Reading a binder interface on methylmalonyl-CoA epimerase, one candidate at a time

The target is mitochondrial methylmalonyl-CoA epimerase from Chlorophyta, an enzyme that interconverts the two mirror-related forms of methylmalonyl-CoA. The binder is a 94-residue helical miniprotein. Every structure and binding effect described here is computed, not measured.

Target sequence: MSSSSSTSPPPPSSSPSVGRLNHVAIAVPDLEAAAARYRNVLGCQVGEKQDLPEHGVSVVFIDLPNTKIELLHPLGDNSPIAKFLSKNPSGGLHHLCLEVDDIQESLDFVSEKVRVLDKKPKIGAHGNPVAFLHPKDSDGVLLEMEEVKPAK

Starting binder sequence: GDEEEEAIDALAYRAYSAMRENDEYGQKLTNPDDRQESILDILQVMLEDGELLAALGGDDEDIAELLANLTEEQVDEIADAVWDLFDMVLVARQ

Here is the predicted structure of the unmutated complex.
């Protein structure tokens, strides 16, 4: 057993307090085949397909002990991920979601350093405020911050 | 080139940001069939309002010359970049 202390200076006092990786989203060309690989080859707990036609996607969640994987596939005409898949025909990592304690404080801090896609948080699908960083400032991956208060 | 790519990215990000913050700009981009023309209209309005000058710095004649010299292909690239950002956020927020 070991613990180590960092020799780096402490982070600035206003930097985000990042908690858990809430989920990883992957766009896939064949939702059933991808879900089956997680279920049958990797032995993961795989949820039922959910069709979200108002958002133009079908999703399957993979429940892991510490996070979720969200498989995404186009649904209907003009799906917002159809172009992503045309550029990535084998599929690809779509976004990462990191939990933060205070979304506005986090936005205020990071917006001075990277491009943000929302200057004010918006309410996401879980009912929590969310905001996004520009993918070119996050190594090519859309990075989502979601406000989730720490457990007591 | 790299300089051209940076200019396209900067214009796309500024157009995206203005559209997210101002319904007047955003209403012009609800028609996907007219995306190229709509992006040019938005960028021209931003130039006339001083938004591009404030965001990019420099001289308004330099920015006007940049916009006037955009090729049809470059305008398509800007429109694609703007819509990629909207689409990605729409998917992730769902």
């Amino acid at each position: 057993m070991s613990s180590s202390s960092s020799t780096s200076p402490p982070p600035p006092s206003s930097s985000p307090s990042v908690g858990r990786l809430n989920h990883v989203a992957i766009a896939v060309p064949d939702l059933e085949a991808a879900a089956a690989r997680y279920r049958n080859v990797l032995g993961c707990q795989v949820g039922e397909k959910q069709d979200l036609p108002e958002h133009g996607v079908s999703v399957v969640f993979i429940d892991l002990p510490n996070t979720k994987i969200e498989l995404l596939h186009p649904l209907g005409d003009n799906s917002p991920i159809a172009k992503f898949l045309s550029k990535n025909p084998s599929g690809g990592l779509h976004h990462l979601c990191l939990e933060v304690d205070d979304i506005q404080e986090s936005l205020d801090f990071v917006s001075e350093k990277v491009r943000v896609l929302d200057k004010k948080p918006k309410i996401g699908a879980h009912g929590n405020p969310v905001a996004f960083l520009h993918p070119k400032d996050s190594d090519g991956v859309l990075l989502e911050m979601e406000e989730v208060k720490p457990a007591k | 080139g790299d300089e051209e790519e940076e200019a396209i990215d900067a214009l796309a990000y500024r157009a995206y940001s203005a559209m997210r913050e101002n319904d007047e700009y955003g209403q012009k981009l609800t028609n996907p069939d007219d995306r190229q023309e709509s992006i040019l209209d938005i960028l021209q309005v931003m130039l006339e309002d001083g938004e591009l000058l404030a965001a990019l710095g420099g001289d308004d004649e330099d920015i006007a010359e940049l916009l006037a010299n955009l090729t049809e292909e470059q305008v398509d690239e800007i429109a694609d970049a703007v819509w990629d950002l909207f689409d990605m956020v729409l998917v992730a927020r769902q």

The starting design sits on the target mainly through its first and last helices. In helix 1, binder Y13 packs on target R115, V116 and H134, Y16 packs on L117, and D9, R20 and E21 form salt bridges with K136, D118 and K119. In helix 6, D80 and D84 face target lysines K83 and K87, while L85, M88, V89, V91 and A92 make a mostly greasy strip against the target. Near the chain end, R93 packs on K122, V130 and F132, its backbone bonds to that of A125, and Q94 rests on H55. Each candidate below changes four residues of the incumbent, the best design so far.

What happens when helix 6 takes four mutations: D to Y at position 80, D to V at position 87, V to H at position 91 and R to V at position 93?

Result: predicted binding is much weaker, and the incumbent stays. Y80 packs on target K83 but loses the salt bridge D80 made. H91 gives up L72, and V93 only grazes I123, losing K122, V130, F132 and the backbone bond to A125. Valine is probably too short to replace arginine's reach.

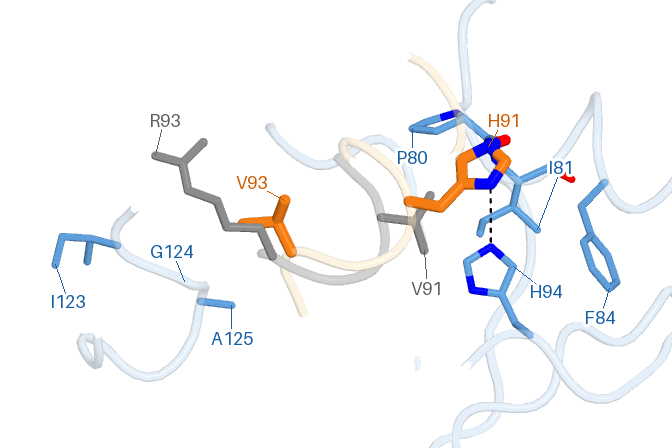
Close-up of V to H at position 91 and R to V at position 93, with the old side chains gray, the new ones orange and target residues P80, I81, F84, H94, I123, G124 and A125 blue. Dashes in these pictures mark polar contacts in a single prediction; the discussion ignores those that don't recur across predictions.

Now E to R at position 6 (helix 1), T to R at position 30 (helix 2), and D to N at position 87 and L to Y at position 90 (helix 6). Does this help or hurt?

Result: predicted binding is stronger, and this candidate becomes the incumbent. L90 packed only on target P80; Y90 packs on P80 and H55 and hydrogen-bonds to H55 and the backbone of E54. Tyrosine's hydroxyl plausibly adds polar contacts that leucine cannot make. N87 still packs on P80, and R6 and R30 touch nothing steadily, but the four mutations are not tested apart.

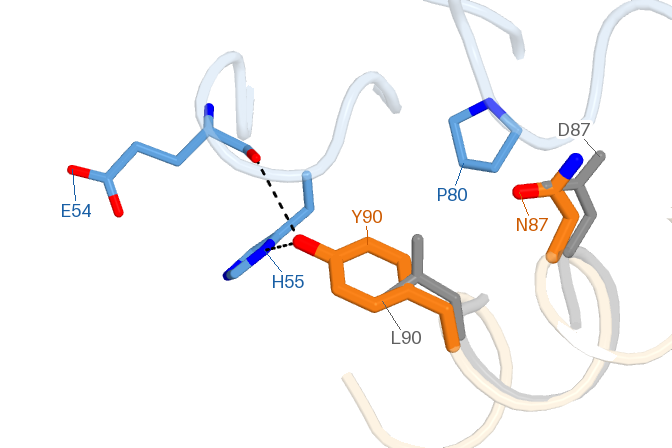
Close-up of L to Y at position 90 and D to N at position 87, with target residues E54, H55 and P80.

Can the new incumbent take Y to A at position 13, R to Q at position 20, V to Y at position 89 and Y to M at position 90?

Result: much weaker binding is predicted, so the incumbent holds. The model finds no reliable placement, leaving no new contacts to compare. At stake are Y13's packing on target R115, V116, L117 and H134, and its hydrogen bond to the backbone of V116. Alanine has neither ring nor hydroxyl, which may matter here.

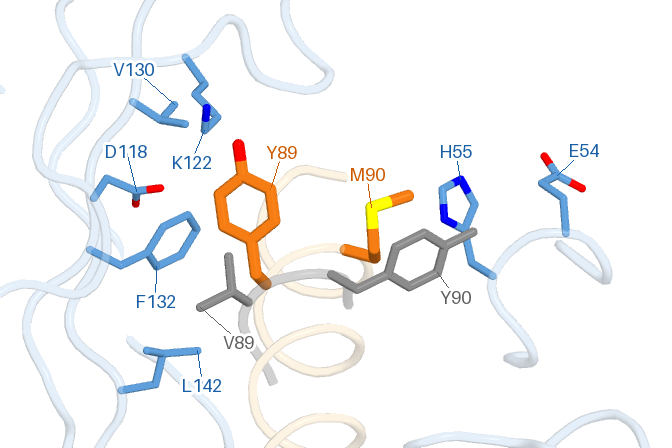
Close-up of V to Y at position 89 and Y to M at position 90, with target residues E54, H55, D118, K122, V130, F132 and L142.

Suppose position 13 goes from Y to V instead, alongside R to E at position 20, A to P at position 92 and Q to R at position 94. Where does this candidate land?

Result: predicted binding is again much weaker; the incumbent is kept. The placement is unreliable, so the cause cannot be pinned to one mutation. One likely problem is E20, which would put a negative charge where R20 pairs with the target's negative D118.

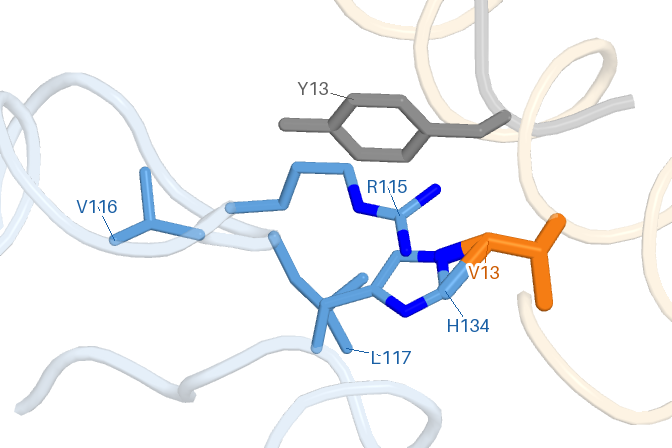
Close-up of Y to V at position 13, with target residues R115, V116, L117 and H134.

How does the end of helix 6 respond to N to T at position 87, V to N at position 91, R to N at position 93 and, in the final loop, Q to I at position 94?

Result: the prediction is much weaker binding, and the incumbent survives. T87 keeps its packing on target P80. N91, however, loses P80, I81 and H94, and N93 makes only weak contact where R93 packed on K122, V130 and F132. Asparagine's small polar side chain is probably a poor substitute for valine on this greasy patch. Unmutated Y90 also loses its contacts with H55 and P80.

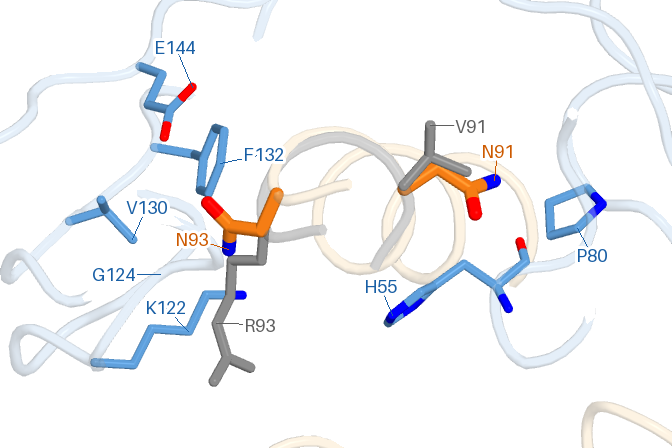
Close-up of R to N at position 93 and V to N at position 91, with target residues H55, P80, K122, G124, V130, F132 and E144.

Next come E to D at position 21 (helix 1), G to E at position 26 (helix 2), I to A at position 63 (helix 5) and W to D at position 83 (helix 6). What do they do together?

Result: predicted binding is stronger, giving a new incumbent. W83 touched nothing steadily; D83 forms a salt bridge with target K83. E21 only grazed K119, whereas D21 packs on it and pairs with it. Added negative charge near lysines likely helps, though the mutations are not separated. E26 and A63 make no steady contact, and Y90 loses its hydrogen bond to H55.

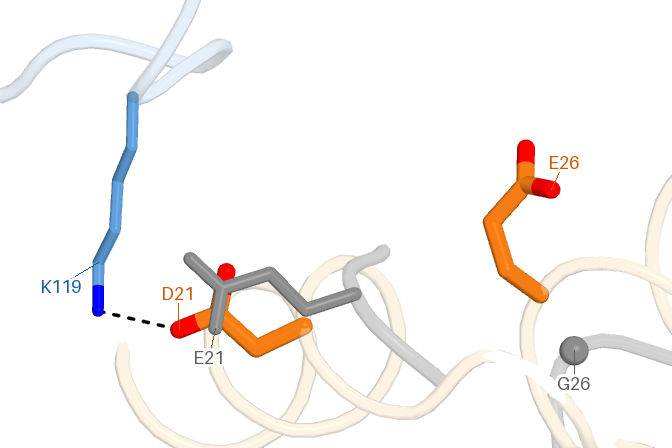
Close-up of E to D at position 21 and G to E at position 26, with target residue K119.

Does the incumbent tolerate E to Y at position 5, D to N at position 80, D to E at position 84 and L to Q at position 85?

Result: no; predicted binding is much weaker and the incumbent stays. No trustworthy placement emerges. The incumbent's D80 and D84 both pair with target K83 and K87, and L85 packs on L117, H134 and P135. N80 would lack the charge for those lysines, a plausible part of the loss.

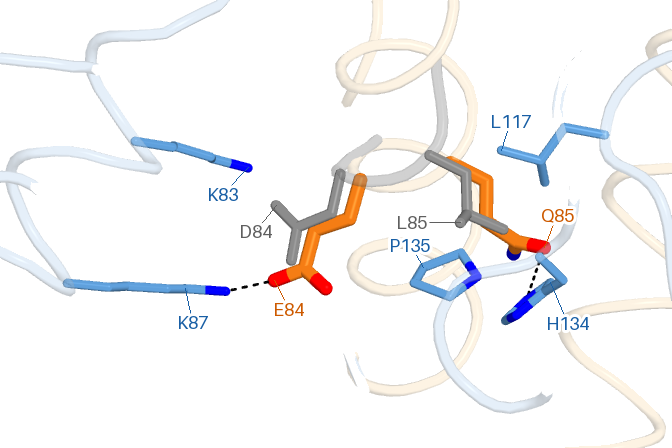
Close-up of L to Q at position 85 and D to E at position 84, with target residues K83, K87, L117, H134 and P135.

What about E to M at position 5, R to K at position 20, D to N at position 21 and L to M at position 85?

Result: much weaker binding is predicted, and the incumbent remains. K20 keeps the salt bridge with target D118 but loses the hydrogen bond to the backbone of L117. M85 holds L117 but drops H134 and P135. N21 barely meets K119, probably because it has no charge to offer the lysine.

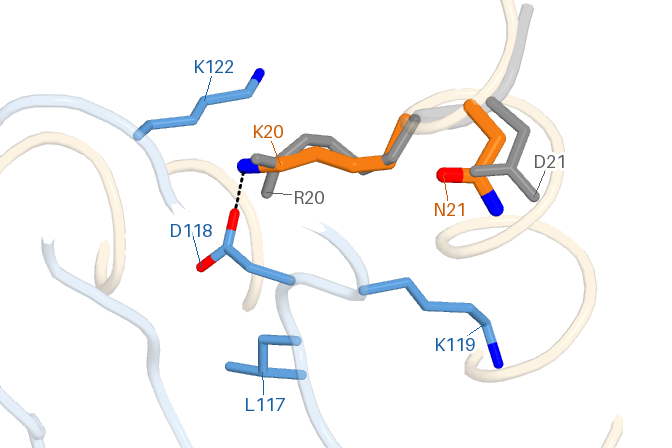
Close-up of R to K at position 20 and D to N at position 21, with target residues L117, D118, K119 and K122.

Consider R to N at position 20, D to W at position 83, A to D at position 92 and R to V at position 93. Better or worse?

Result: worse by a wide margin, as predicted, so the incumbent is unchanged. N20 loses the salt bridge with target D118, W83 touches nothing, and V93 gives up V130, F132 and the backbone bond to A125. D92 does bond to A125, but it sits near E144, where like charges probably repel.

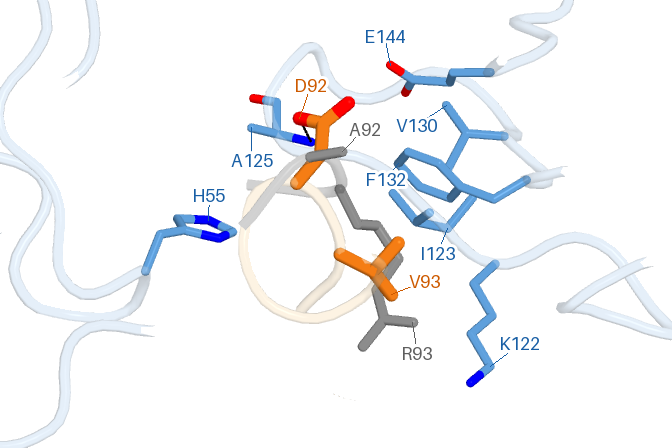
Close-up of R to V at position 93 and A to D at position 92, with target residues H55, K122, I123, A125, V130, F132 and E144.

Can trimmed or reshaped side chains do the same work: Y to L at position 16, M to I at position 88, V to A at position 91 and Q to M at position 94?

Result: predicted binding is much weaker, and the incumbent keeps its place. L16 loses both the packing on target L117 and the hydrogen bond to its backbone; leucine has no hydroxyl to make that bond, a likely contributor. I88 loses P135, A91 loses H94, and M94 trades H55 for a faint touch on A125.

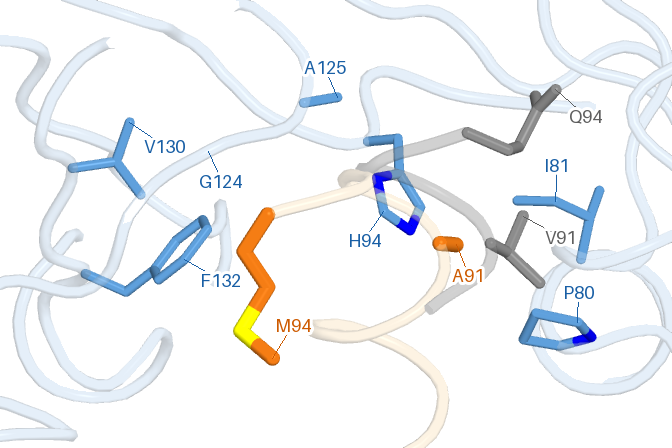
Close-up of Q to M at position 94 and V to A at position 91, the old binder laid onto the new pose, with target residues P80, I81, H94, G124, A125, V130 and F132.

Now E to A at position 3, R to L at position 20, D to E at position 33 (helix 3) and Q to R at position 94. Which way does this go?

Result: predicted binding is essentially unchanged, so the incumbent is retained. L20 loses the salt bridge with target D118, and E33 loses N78. Meanwhile R94 packs on L52 and H55 and pairs with E70, while R93 picks up D118. These new charge pairs may offset the losses.

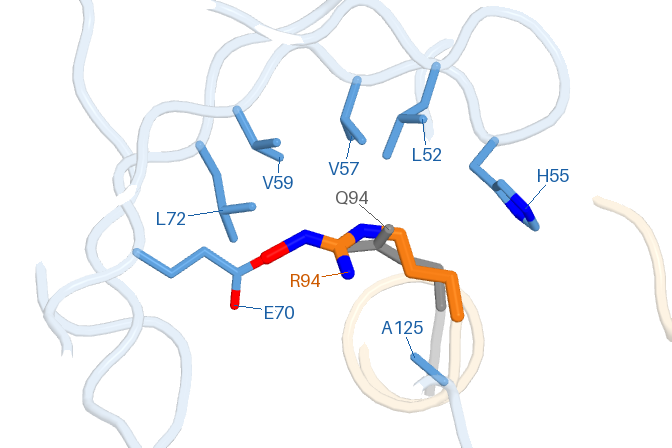
Close-up of Q to R at position 94, with target residues L52, H55, V57, V59, E70, L72 and A125.

Do D to A at position 33, L to I at position 43, V to Q at position 45 (all in helix 3) and A to L at position 64 (helix 5) shift the balance?

Result: hardly at all; predicted binding is about the same and the incumbent stays. A33 still packs on target N78 but loses the hydrogen bond, which is perhaps worth little here. The other three positions have no steady target contact before or after. D21's contacts with K119 also disappear, for no evident reason.

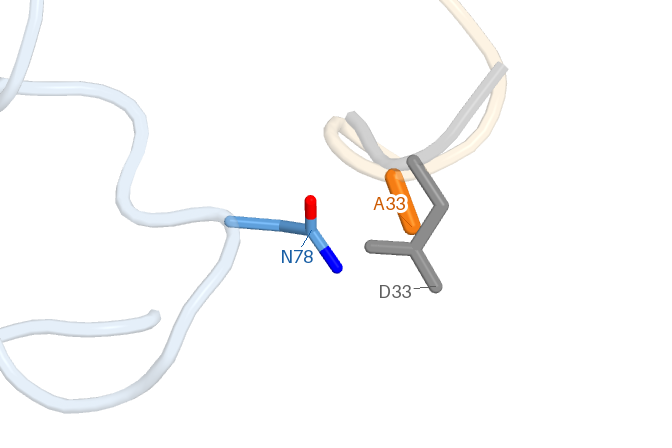
Close-up of D to A at position 33, with target residue N78.

What if D becomes E at position 80, N becomes W at position 87, V becomes F at position 89 and Q becomes S at position 94?

Result: binding is predicted to be much weaker, and the incumbent is untouched. The complex has no dependable placement. V89 normally packs on target L117 and F132, and the larger phenylalanine may not fit there, but the other mutations could share the blame.

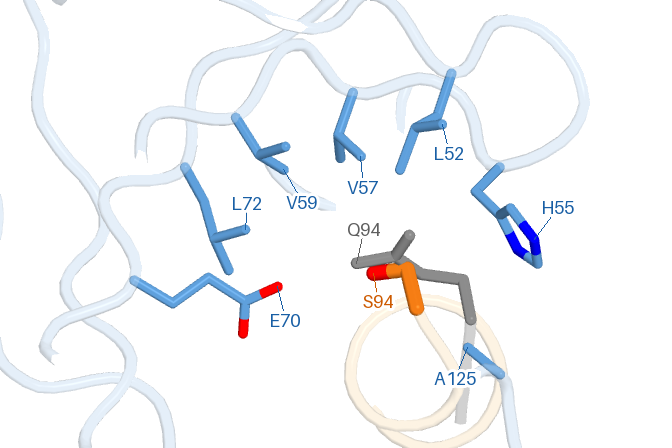
Close-up of Q to S at position 94, with target residues L52, H55, V57, V59, E70, L72 and A125.

Try E to A at position 5, R to K at position 20, D to E at position 21 and Q to R at position 94. Does the interface hold?

Result: it does; predicted binding is about equal, and the incumbent stays. K20 keeps its salt bridge with target D118, so a positive charge there may be enough. E21 packs on K119 without the salt bridge, and R94 again packs on L52 and H55 and pairs with E70.

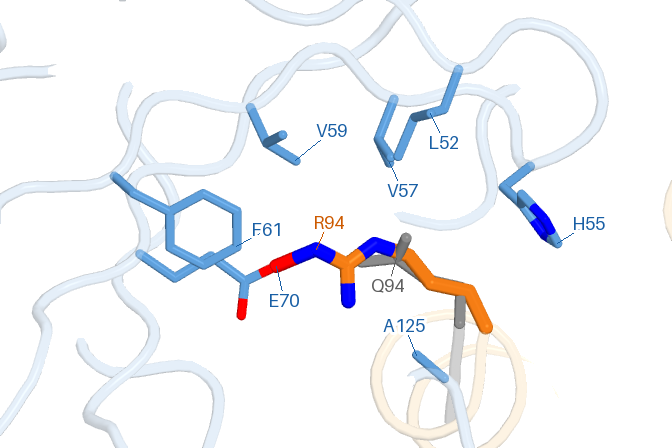
Close-up of Q to R at position 94, with target residues L52, H55, V57, V59, F61, E70 and A125.

How does the incumbent fare with D to E at position 9, N to F at position 87, A to V at position 92 and R to W at position 93?

Result: poorly; predicted binding is much weaker, and the incumbent stands. E9 keeps its contacts with target K136, and F87 still packs on P80. V92 loses H95, W93 keeps only K122, and L85 lets go of L117 and P135. Valine's extra bulk over alanine may crowd this spot.

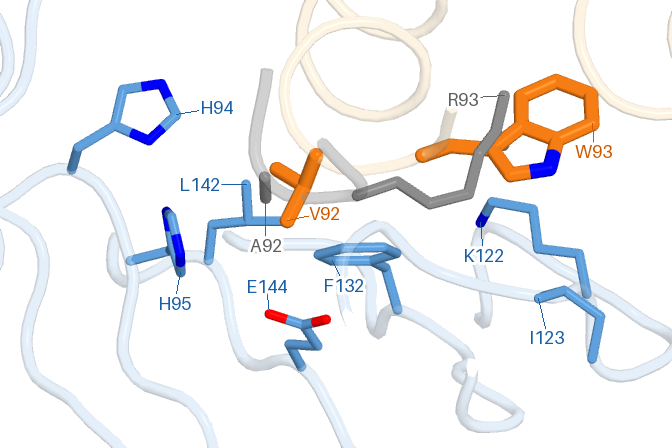
Close-up of R to W at position 93 and A to V at position 92, with target residues H94, H95, K122, I123, F132, L142 and E144.

Would D to W at position 9, Y to W at position 16, N to M at position 87 and A to N at position 92 be accepted?

Result: no, predicted binding is much weaker and the incumbent persists. The model cannot settle on a placement. D9 pairs with target K136, and an uncharged tryptophan cannot, which may contribute.

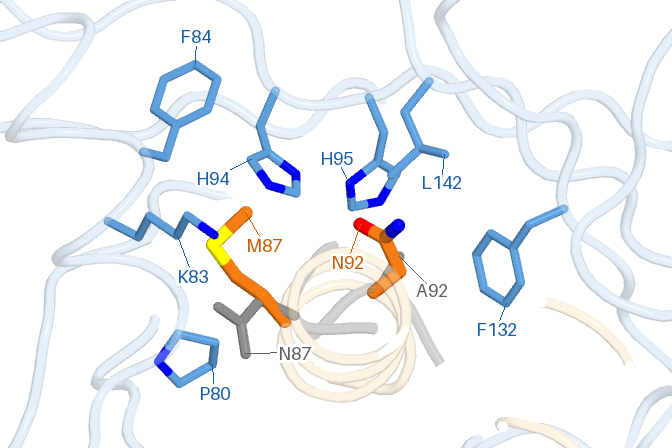
Close-up of A to N at position 92 and N to M at position 87, with target residues P80, K83, F84, H94, H95, F132 and L142.

What follows from Y to V at position 13, D to S at position 83, L to G at position 85 and V to M at position 89?

Result: a much weaker predicted interaction, leaving the incumbent in place. Again the placement is uncertain. Glycine has no side chain with which to replace L85's packing on target L117, H134 and P135, a probable part of the loss.

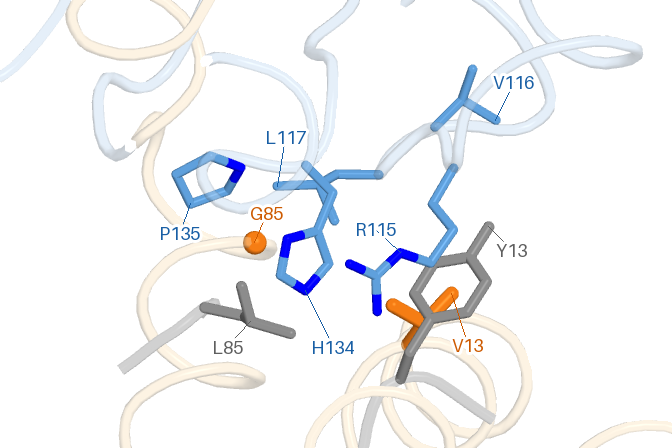
Close-up of Y to V at position 13 and L to G at position 85, the variant laid onto the earlier design's pose, with target residues R115, V116, L117, H134 and P135.

Finally, D to R at position 83, D to E at position 84, N to F at position 87 and Q to Y at position 94: what is the effect?

Result: predicted binding is much weaker, and the incumbent stays. Y94 gains packing on target L52 and a hydrogen bond to H55, and E84 keeps both lysine salt bridges. But R83 loses its partner K83, and D80 loses K83 too. A positive residue facing a lysine-rich patch probably repels it.

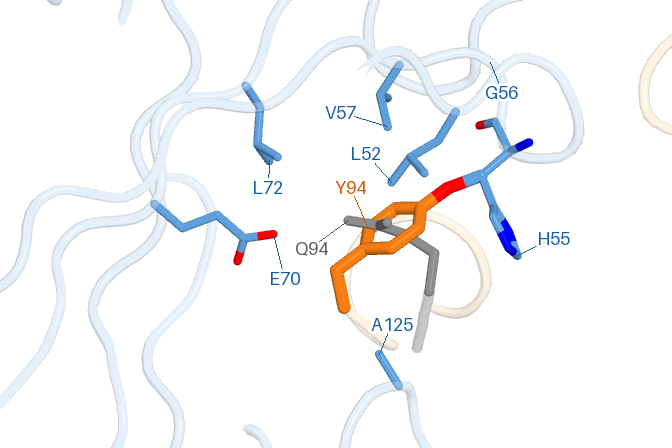
Close-up of Q to Y at position 94, with target residues L52, H55, G56, V57, E70, L72 and A125.

The overall best is the incumbent that gained D21, E26, A63 and D83, on top of the earlier R6, R30, N87 and Y90. Its predicted binding is much stronger than that of the starting design.

Final binder sequence: GDEEERAIDALAYRAYSAMRDNDEYEQKLRNPDDRQESILDILQVMLEDGELLAALGGDDEDAAELLANLTEEQVDEIADAVDDLFNMVYVARQ

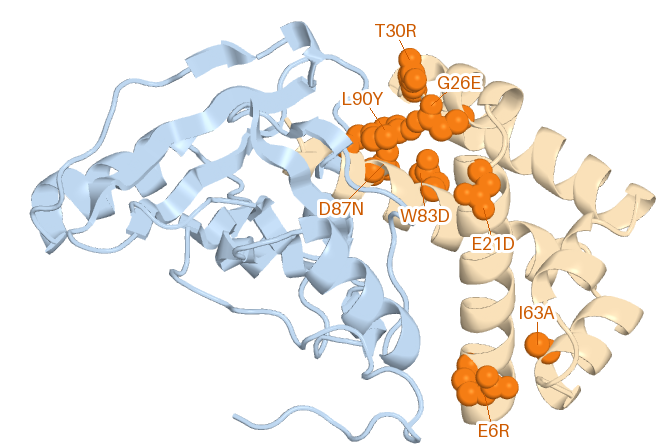
The whole final complex, with the target pale blue, the binder pale orange and the side chains that differ from the start shown as orange spheres.

What does this target want from a binder? The predictions favor acids at positions 80, 83 and 84, facing target K83 and K87, and at positions 9 and 21, facing K136 and K119. Avoid a positive charge at 83. They favor tyrosine at 13 and 16, against the stretch from R115 to L117, and compact greasy residues at 85, 88, 89 and 91. Position 92 is best kept as alanine, and 93 as arginine: every replacement tried at either comes with a large predicted loss, and every one at 93 with a reliable placement loses V130 and F132. These losses all come from combined mutations, so no single position is proven decisive.

Other positions look more forgiving. Position 20 accepts lysine or leucine in candidates that also carry R94, and 33 accepts alanine or glutamate, without a clear predicted change. Arginine at 94 is a reasonable alternative to glutamine, reaching E70. Position 90 is less certain: tyrosine arrives with a gain, yet its contacts are not steady in the final design.